The target is a cyclic nucleotide-binding domain-containing protein from Alphaproteobacteria.

Target sequence: MNTTLEMMEKIPFFSGFSHEEKKLLAVSDRSFVRFKDGEVIIQQGDFENSAVFIILTGSASVRKEEYHNHIIDYIETGSIVGEAAFLVNGRSRMASIIADGVVETFTLDRNTLEQFDCALQLKITRKLAEIIVERLDKMHGAMAALID

Starting antibody Fv, numbered sequentially along each chain: VH: DVQLQESGPSLVKPSQTLSLTCSVTGDFASDKSWSWIRKFPGNRLEYMGYVKYDGRTYYNPSLKSRISITRDTSKNQYYLDLNSVTTEDTATYYCANKRLYYWGQGTLVTVSA VL: DIVLTQSPATLSVTPGNSVSLSCRASQSVGTELHWYQQKSHESPRLLIKYASKLQSGIPSRFSGSGSGTDFTLSINSVETEDFGMYFCQQSLYFPLTFGGGTKLEIK

Here is the predicted structure of the unmutated complex.
Amino acid sequence: MNTTLEMMEKIPFFSGFSHEEKKLLAVSDRSFVRFKDGEVIIQQGDFENSAVFIILTGSASVRKEEYHNHIIDYIETGSIVGEAAFLVNGRSRMASIIADGVVETFTLDRNTLEQFDCALQLKITRKLAEIIVERLDKMHGAMAALID
Amino acid sequence: DVQLQESGPSLVKPSQTLSLTCSVTGDFASDKSWSWIRKFPGNRLEYMGYVKYDGRTYYNPSLKSRISITRDTSKNQYYLDLNSVTTEDTATYYCANKRLYYWGQGTLVTVSA
Amino acid sequence: DIVLTQSPATLSVTPGNSVSLSCRASQSVGTELHWYQQKSHESPRLLIKYASKLQSGIPSRFSGSGSGTDFTLSINSVETEDFGMYFCQQSLYFPLTFGGGTKLEIK
Repeated sequence: MNTTLEMMEKIPFFSGFSHEEKKLLAVSDRSFVRFKDGEVIIQQGDFENSAVFIILTGSASVRKEEYHNHIIDYIETGSIVGEAAFLVNGRSRMASIIADGVVETFTLDRNTLEQFDCALQLKITRKLAEIIVERLDKMHGAMAALID
Repeated sequence: DVQLQESGPSLVKPSQTLSLTCSVTGDFASDKSWSWIRKFPGNRLEYMGYVKYDGRTYYNPSLKSRISITRDTSKNQYYLDLNSVTTEDTATYYCANKRLYYWGQGTLVTVSA
Repeated sequence: DIVLTQSPATLSVTPGNSVSLSCRASQSVGTELHWYQQKSHESPRLLIKYASKLQSGIPSRFSGSGSGTDFTLSINSVETEDFGMYFCQQSLYFPLTFGGGTKLEIK
């Protein structure tokens, strides 16, 4: 309980949340999931009501079937994964995320989001939108470097 | 590798329920979700839905009130029920894995009075 | 639903010539676009997955390209066994959808 709250305090995603909001999130036992080395956090191709994950401790690898399930990227503590399928209904998981050692996560599905009051829902959604903007900016920078 | 075989009646009357069975054999350790697809006269393909190993289902919204996909994991069999059929449901029905890499041979079901 | 538009509807070709088949999506599907062959009285057979990845056991004269909304299946030096229907299929959005098909026939 206090260990999960301590992990959240170190994660930038939660920095805009009040102490009481963080406690509310930390009380929900279903929102904290621990994965063993090699466990599948996200399976490529899934369409089910998809959760978003925030890596609280540990790291994970990104794999895609079209690249023979080789590691194509790494996910570090503080990273957010799965937001596309969480935000966009009907969207498949485009990659598998595999735990690299023990990984502890905060996870949230849409049904759980809808149980929070409107202010908390807005904060969470706005934080996710900010992350998408950051990724879009990085993608534009990477594309510009390739052109030049 | 996976082998799939559809079975069931080839003729169904309007307003009745179309019921088909998919029997699955072979090595399917990596894919435990199974789909139904149909092909209408005129070569139009329609994805109908899938069932997961744990029984959860996802259906094409166009069929949601009429379709049921179930399974019997002890028999490795998966079932399609389509209620209240009309002549517009005449098609060749296929079962496949969730990603549609492996398909059965298909079975033609004609809906006719 | 994502609409996949295939063109041409029919393509007549002399064996030995090369052809390209088009599939266009109503919105981006990234690289989640797959190609199938279906011959008369057979089930669909996967040729290309993820726009460009050749399925095991498929001859190398088949290749795929594209991303986003525009995709191409190419057959280099068409053989008589290649005649039949070709479908594209997207897997990014539920429900999965198929193109209307291209019939490849002997000229």

Every structure and binding effect described here is computed, not measured.

## Variant 1: VL position 92

VL p.Leu92Asp, in CDR-L3, is predicted to impair binding severely. The leucine rests against target Arg91 and Met94 while its backbone hydrogen-bonds to that of target Ser92. Aspartate keeps the backbone bond and the Arg91 contact, and even adds a salt bridge to Arg91, but it loses Met94. The new charge pair probably cannot repay the lost hydrophobic contact and the cost of stripping water from a carboxylate. The starting design remains the incumbent, the best design so far.

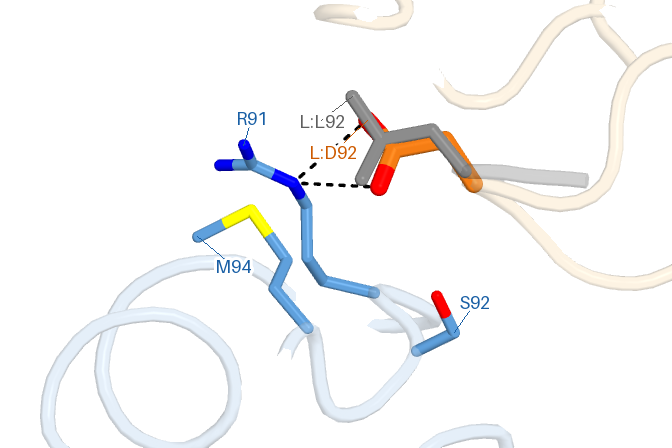
VL p.Leu92Asp, with the old side chain in gray, the new one in orange, and target Arg91, Ser92 and Met94 in blue. Only one of the repeated predictions is pictured each time, with dashes for its possible hydrogen bonds; a bond that most other predictions lack is treated as absent in the text.

## Variant 2: VH position 98, VL positions 32 and 50

Combining VH p.Lys98Arg, VL p.Glu32Phe and VL p.Tyr50Lys gives a far poorer predicted binder. In the incumbent, VH Lys98 bonds to target Asp46 and the Gly45 backbone, VL Glu32 grazes target Ser92 and Met94, and VL Tyr50 engages target Gln44, Glu65 and Glu66. The variant cannot be placed reliably on the target, so there are no new contacts to interpret. All three substitutions are dropped, with none singled out.

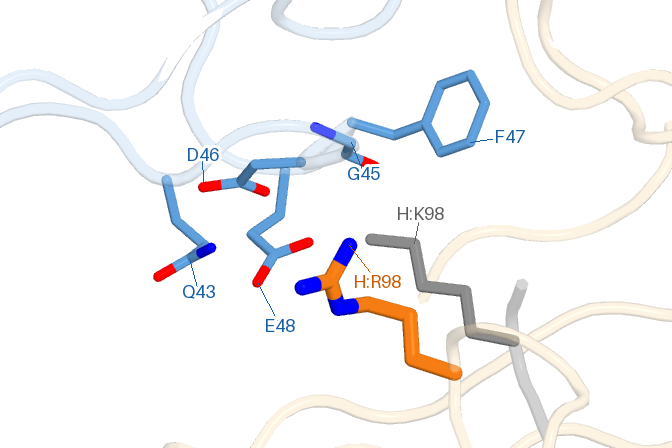
VH p.Lys98Arg beside target Gly45, Asp46 and Phe47.

## Variant 3: VL position 50

With VL p.Tyr50Phe, in CDR-L2, the design outperforms the incumbent in silico. Removing the hydroxyl removes hydrogen bonds to target Gln44 and Glu65, while the ring still lies against Glu65 and Glu66. Elsewhere, VH Tyr50 gains contact with target Glu48, and VH Lys98 and Arg99 lose their bonds to the target backbone.

Counting hydrogen bonds would mislead here. One reading is that the ring does the useful work against the glutamates' carbon stems, while the hydroxyl's bonds barely compensate for those it gives up with water. This variant becomes the incumbent.

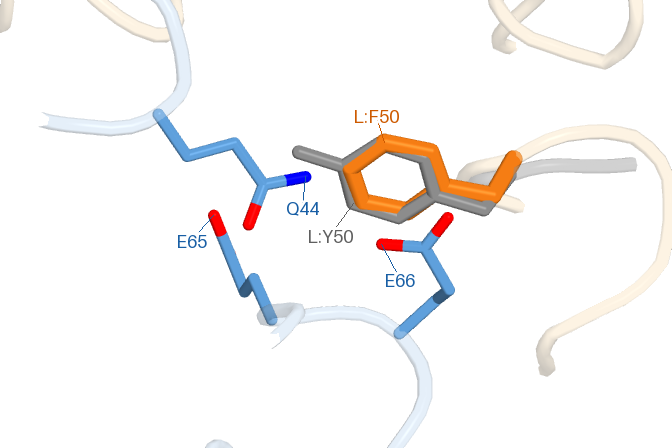
VL p.Tyr50Phe with target Gln44, Glu65 and Glu66.

## Variant 4: VH positions 50 and 101, VL position 50

Together, VH p.Tyr50Ser, VH p.Tyr101Arg and VL p.Phe50Asn underperform badly in silico. Three rings disappear at once: VH Tyr50 from target Phe47 and Glu48, VH Tyr101 from target Glu65, and VL Phe50 from target Glu65 and Glu66. Losing so much packing surface is a plausible cause, but no trustworthy arrangement of the complex emerges to confirm it. The incumbent stays.

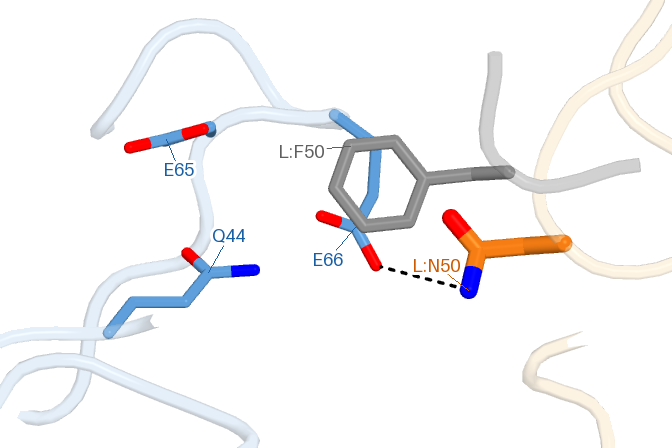
VL p.Phe50Asn near target Gln44, Glu65 and Glu66.

## Variant 5: VH position 101

VH p.Tyr101Trp, in CDR-H3, leaves predicted binding about the same. Tryptophan, like tyrosine, offers a flat ring and a hydrogen-bond donor, and it both touches and bonds to target Glu65. A salt bridge from VH Lys52 to target Asp46 is lost, with no clear net effect. The larger ring seems to add nothing, and tyrosine is retained.

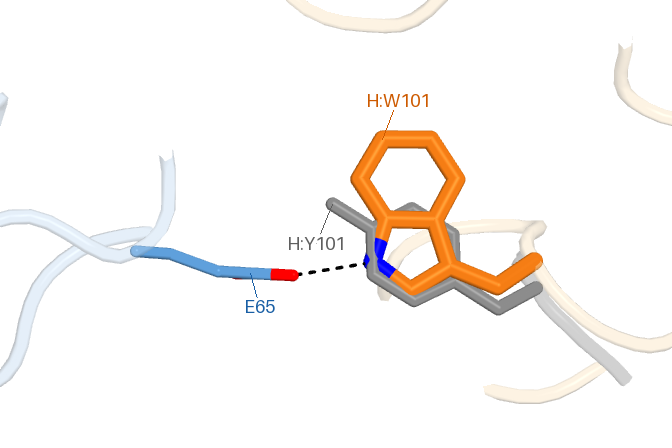
VH p.Tyr101Trp next to target Glu65.

## Variant 6: VH position 58

VH p.Tyr58Val, in CDR-H2, makes a better predicted binder. Tyrosine leans on target Glu48 alone, whereas valine meets both Phe47 and Glu48. Its neighbours adjust too. VH Tyr50 shifts its packing from target Glu48 to Phe47 and bonds to the Glu48 backbone, and VH Arg56 comes against Glu48. A compact hydrophobic side chain may let this target loop settle more closely against CDR-H2. Valine is carried forward.

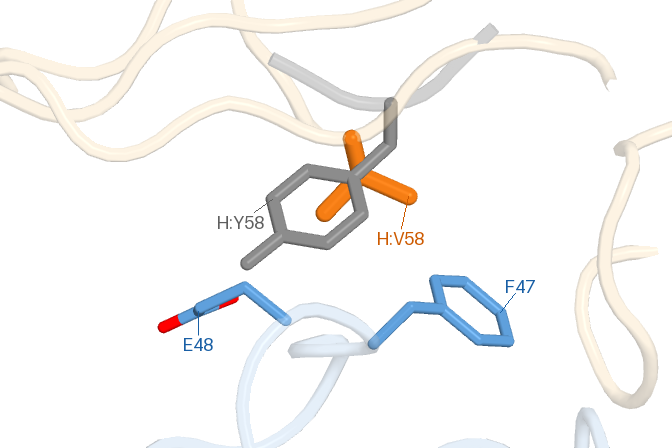
VH p.Tyr58Val with target Phe47 and Glu48.

## Variant 7: VH position 101, VL positions 92 and 93

The set VH p.Tyr101Phe, VL p.Leu92Lys and VL p.Tyr93Phe is predicted to impair binding. Both phenylalanines touch their partners but cannot make the tyrosines' hydrogen bonds, from VH 101 to target Glu65 and from VL 93 to target Arg91. VL Lys92 keeps its backbone bonds to target Ser92, but gives up Met94 and brings a positive charge close to Arg91. Repulsion, lost packing and lost bonds could each contribute, and the set is discarded.

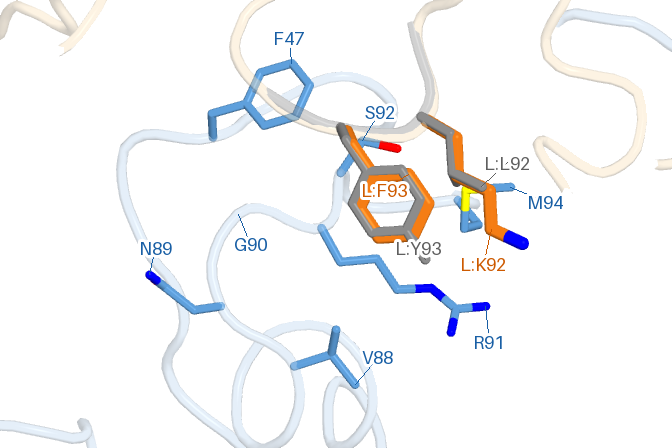
VL p.Leu92Lys and VL p.Tyr93Phe with target Arg91, Ser92, Met94 and nearby residues.

## Variant 8: VH position 58, VL positions 92 and 96

A variant carrying VH p.Val58Met, VL p.Leu92Trp and VL p.Leu96Phe underperforms by a wide margin in silico. Each larger side chain keeps its target partners: Phe47 and Glu48 for VH Met58, Arg91, Ser92 and Met94 for VL Trp92, and Phe47 for VL Phe96.

The differences appear nearby. VH Lys98 regains its bond to the target Gly45 backbone, but VH Tyr50 loses its packing against target Phe47 and its bonds to the Phe47 and Glu48 backbone. Added bulk may push that loop out of position, though no one substitution can be blamed. None is kept.

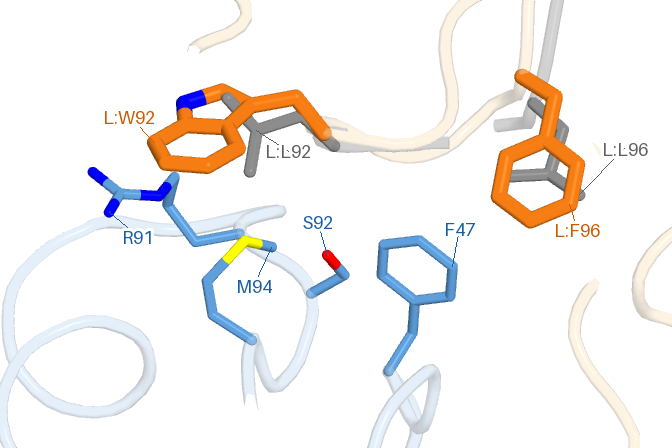
VL p.Leu92Trp and VL p.Leu96Phe among target Phe47, Arg91, Ser92 and Met94.

## Variant 9: VH positions 54 and 98, VL position 30

VH p.Asp54Asn, VH p.Lys98Phe and VL p.Gly30Ile are jointly predicted to improve binding. In CDR-H3, VH Phe98 trades a salt bridge with target Asp46 for ring contact with Gly45 and Asp46. Glycine leaves its backbone exposed, which can suit a flat ring. In CDR-L1, VL Ile30 reaches target Met94, where VL Gly30 had no lasting contact. VH position 54 has no stable partner before or after.

VH Tyr50 also gains a hydrogen bond to target Asp46, while losing its Phe47 packing and its bond to the Glu48 side chain, and VL Glu32 ends up near the like-charged target Glu66. The new packing may outweigh these costs, but the credit cannot be divided. All three substitutions enter the incumbent.

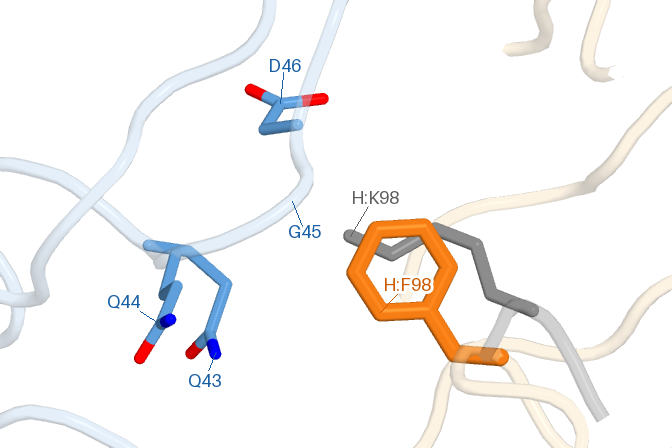
VH p.Lys98Phe alongside target Gln43, Gln44, Gly45 and Asp46.

## Variant 10: VL position 30

Predicted binding hardly changes with VL p.Ile30Val. Valine is one carbon smaller and no longer holds contact with target Met94. This suggests that the isoleucine's contact contributes little and is unlikely to explain the previous gain alone. The incumbent keeps isoleucine.

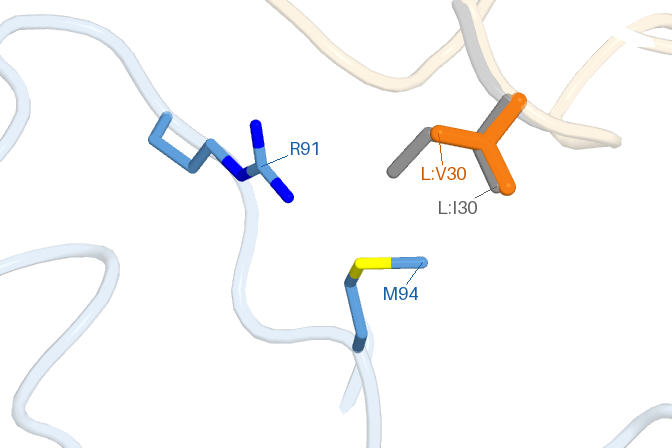
VL p.Ile30Val with target Arg91 and Met94.

## Variant 11: VH position 56

VH p.Arg56Lys, in CDR-H2, performs on a par with the incumbent in silico. Both side chains lie along target Glu48 and form a salt bridge with it. A long stem with a positive tip appears sufficient, with no special need for arginine's guanidinium group. Arginine stays.

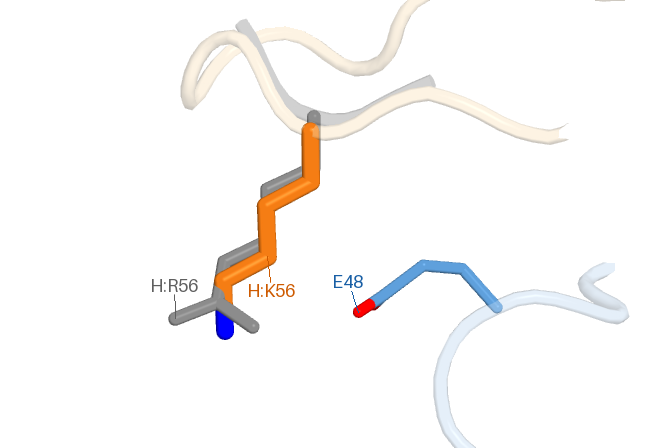
VH p.Arg56Lys beside target Glu48.

## Variant 12: VH position 98

VH p.Phe98His yields a comparable predicted binder. Histidine still covers target Gly45 and adds a hydrogen bond to its backbone, but loses the packing against Asp46. VH Tyr50 regains contact with target Phe47, while VH Tyr101 loses its packing against target Glu65 and VL Leu92 loses one bond to target Ser92. These exchanges seem to cancel, suggesting that either ring can serve. Phenylalanine is retained.

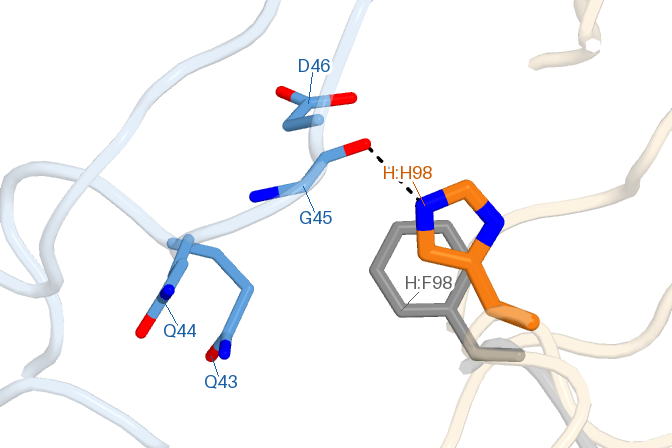
VH p.Phe98His with target Gln43, Gln44, Gly45 and Asp46.

## Variant 13: VH positions 58 and 98, VL position 50

Introducing VH p.Val58Arg, VH p.Phe98Lys and VL p.Phe50Tyr produces a much poorer predicted binder. VH Arg58 bonds to the target Phe47 backbone but loses valine's packing against Phe47 and Glu48. VH Lys98 only brushes target Gly45 through Phe47, without recovering its earlier salt bridge. VL Tyr50 exchanges packing against target Glu65 for a hydrogen bond.

VH Tyr50 gains a bond to the target Glu48 side chain, and VH Arg99 one to the target Gln44 backbone, but VH Tyr50 lets go of target Asp46 and the Phe47 and Glu48 backbone. As a group, these polar replacements appear to spoil a close fit, and they are dropped.

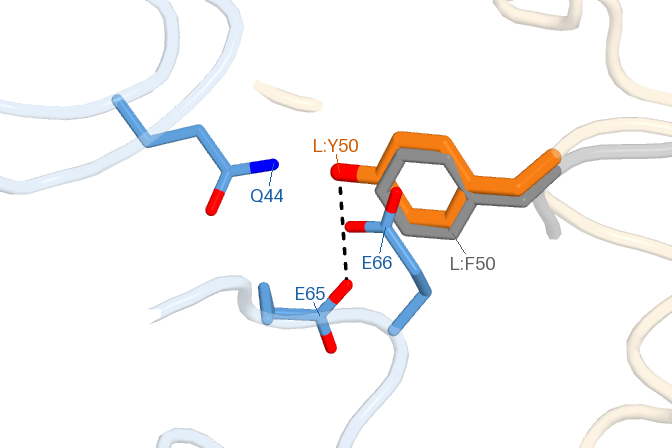
VL p.Phe50Tyr near target Gln44, Glu65 and Glu66.

## Variant 14: VH position 99

VH p.Arg99Val, in CDR-H3, underperforms in silico. Arginine lies against target Glu65 and forms a salt bridge with it, whereas the short, neutral valine finds no consistent partner. The hydrogen bond from VL Tyr93 to target Arg91 also disappears. Because this is a single substitution, it is fairly direct evidence that arginine's reach, charge or both matter here. The incumbent is unchanged.

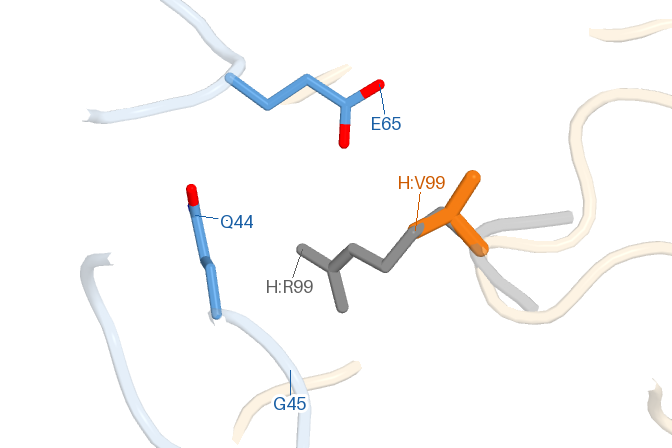
VH p.Arg99Val with target Gln44, Gly45 and Glu65.

## Variant 15: VH position 52, VL positions 50 and 92

VH p.Lys52Tyr, VL p.Phe50His and VL p.Leu92Asn are predicted to impair binding greatly. VH Tyr52 touches target Gln43 and Asp46 but forfeits lysine's salt bridges to Asp46 and Glu48. VL His50 preserves the ring contacts and adds a hydrogen bond to target Glu65. VL Asn92 bonds to target Arg91 in place of packing against Arg91 and Met94. VL Ile30 also loses target Met94, and VL Tyr93 its bond to target Arg91. The missing salt bridges and hydrophobic contacts are both likely causes, and the set is rejected.

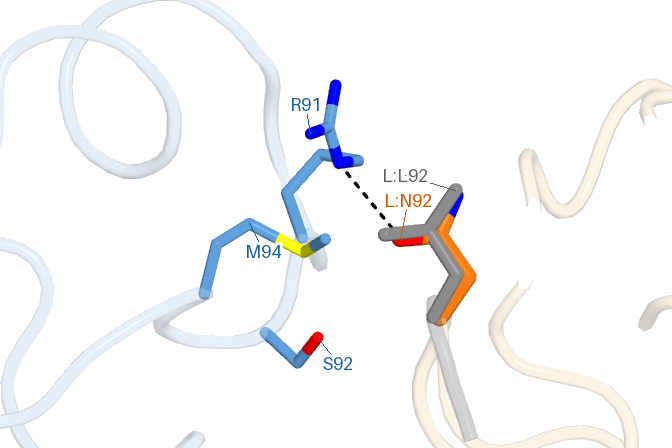
VL p.Leu92Asn beside target Arg91, Ser92 and Met94.

## Variant 16: VL position 93

On its own, VL p.Tyr93Phe is roughly neutral for predicted binding. The ring loses its hydrogen bond to target Arg91 but stays against it and picks up Val88, while VH Tyr101 loses its packing against target Glu65. The hydroxyl therefore looks dispensable. That points toward the other two substitutions in variant 7, although the incumbent has changed since then. Tyrosine remains.

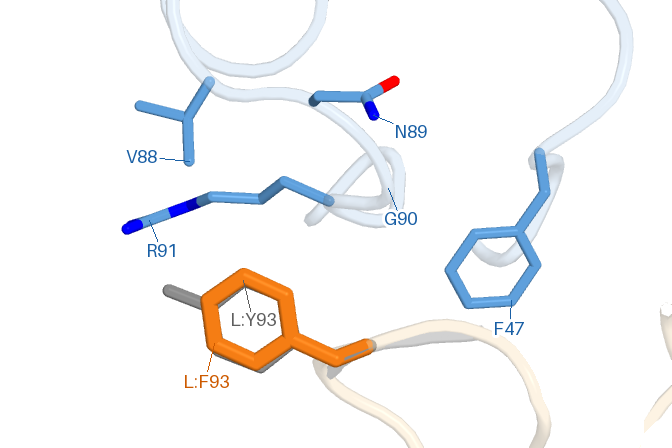
VL p.Tyr93Phe with target Val88, Arg91 and surrounding residues.

## Variant 17: VH position 101

Applied to the current incumbent, VH p.Tyr101Trp again makes no clear difference in silico. Tryptophan keeps the hydrogen bond to target Glu65, this time without the packing. The two tryptophan variants suggest that either aromatic donor is acceptable, and the substitution is not adopted.

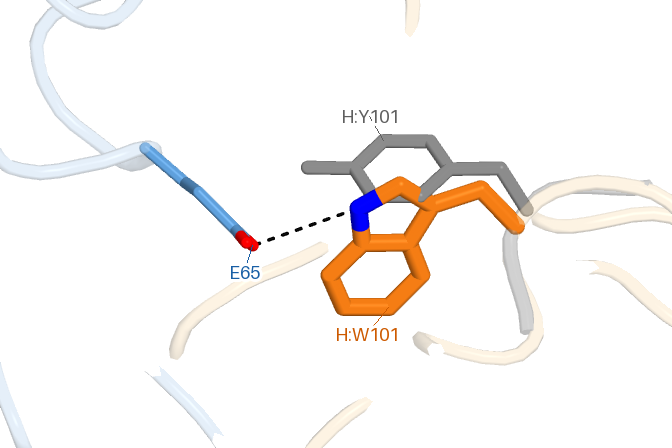
VH p.Tyr101Trp and target Glu65.

## The resulting design

The best design overall is variant 9, a far better predicted binder than the starting Fv. It carries VH p.Asp54Asn, p.Tyr58Val and p.Lys98Phe, along with VL p.Gly30Ile and p.Tyr50Phe, and its interface is modelled with confidence.

Final sequence: VH: DVQLQESGPSLVKPSQTLSLTCSVTGDFASDKSWSWIRKFPGNRLEYMGYVKYNGRTVYNPSLKSRISITRDTSKNQYYLDLNSVTTEDTATYYCANFRLYYWGQGTLVTVSA VL: DIVLTQSPATLSVTPGNSVSLSCRASQSVITELHWYQQKSHESPRLLIKFASKLQSGIPSRFSGSGSGTDFTLSINSVETEDFGMYFCQQSLYFPLTFGGGTKLEIK

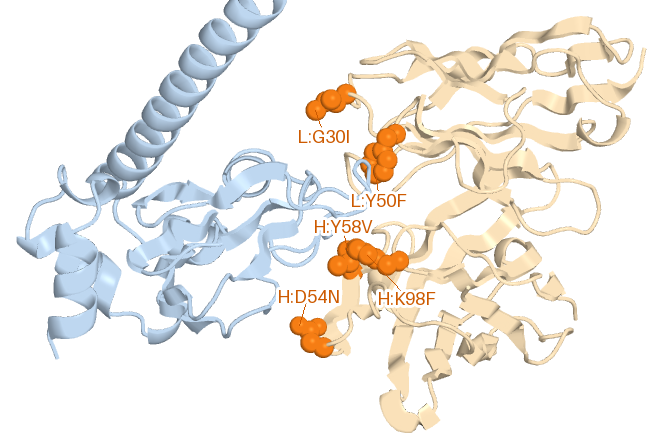
The whole final complex, with the target in pale blue, the binder in pale orange and the side chains that differ from the start as orange spheres.

## What the predictions favor

At the target loop from Gly45 to Glu48, the predictions favor positive charge combined with close packing. VH Lys52 pairs with target Asp46 and Glu48, and either arginine or lysine at VH 56 serves Glu48. VH Tyr50 hydrogen-bonds to the loop, compact valine is preferred to tyrosine at VH 58, and phenylalanine or histidine fits VH 98. VL Phe94 and Leu96 give target Phe47 a hydrophobic surface.

At target Glu65 and Glu66, they favor the long, positive arginine at VH 99, an aromatic hydrogen-bond donor at VH 101, and phenylalanine over tyrosine at VL 50. Along target Gly90 to Met94, CDR-L3 supplies backbone hydrogen bonds, with leucine preferred at VL 92 and either tyrosine or phenylalanine at VL 93. Every variant replacing that leucine underperforms in silico, though only aspartate is tested alone. VL 30 accepts isoleucine or valine.

The predictions argue against shortening VH Arg99 to valine and against trading hydrophobic packing for an extra polar bond. With less certainty about the individual positions, they also disfavor removing the charge of VH Lys52, placing a positive charge beside target Arg91, stripping several interface rings, or enlarging several side chains that already fit.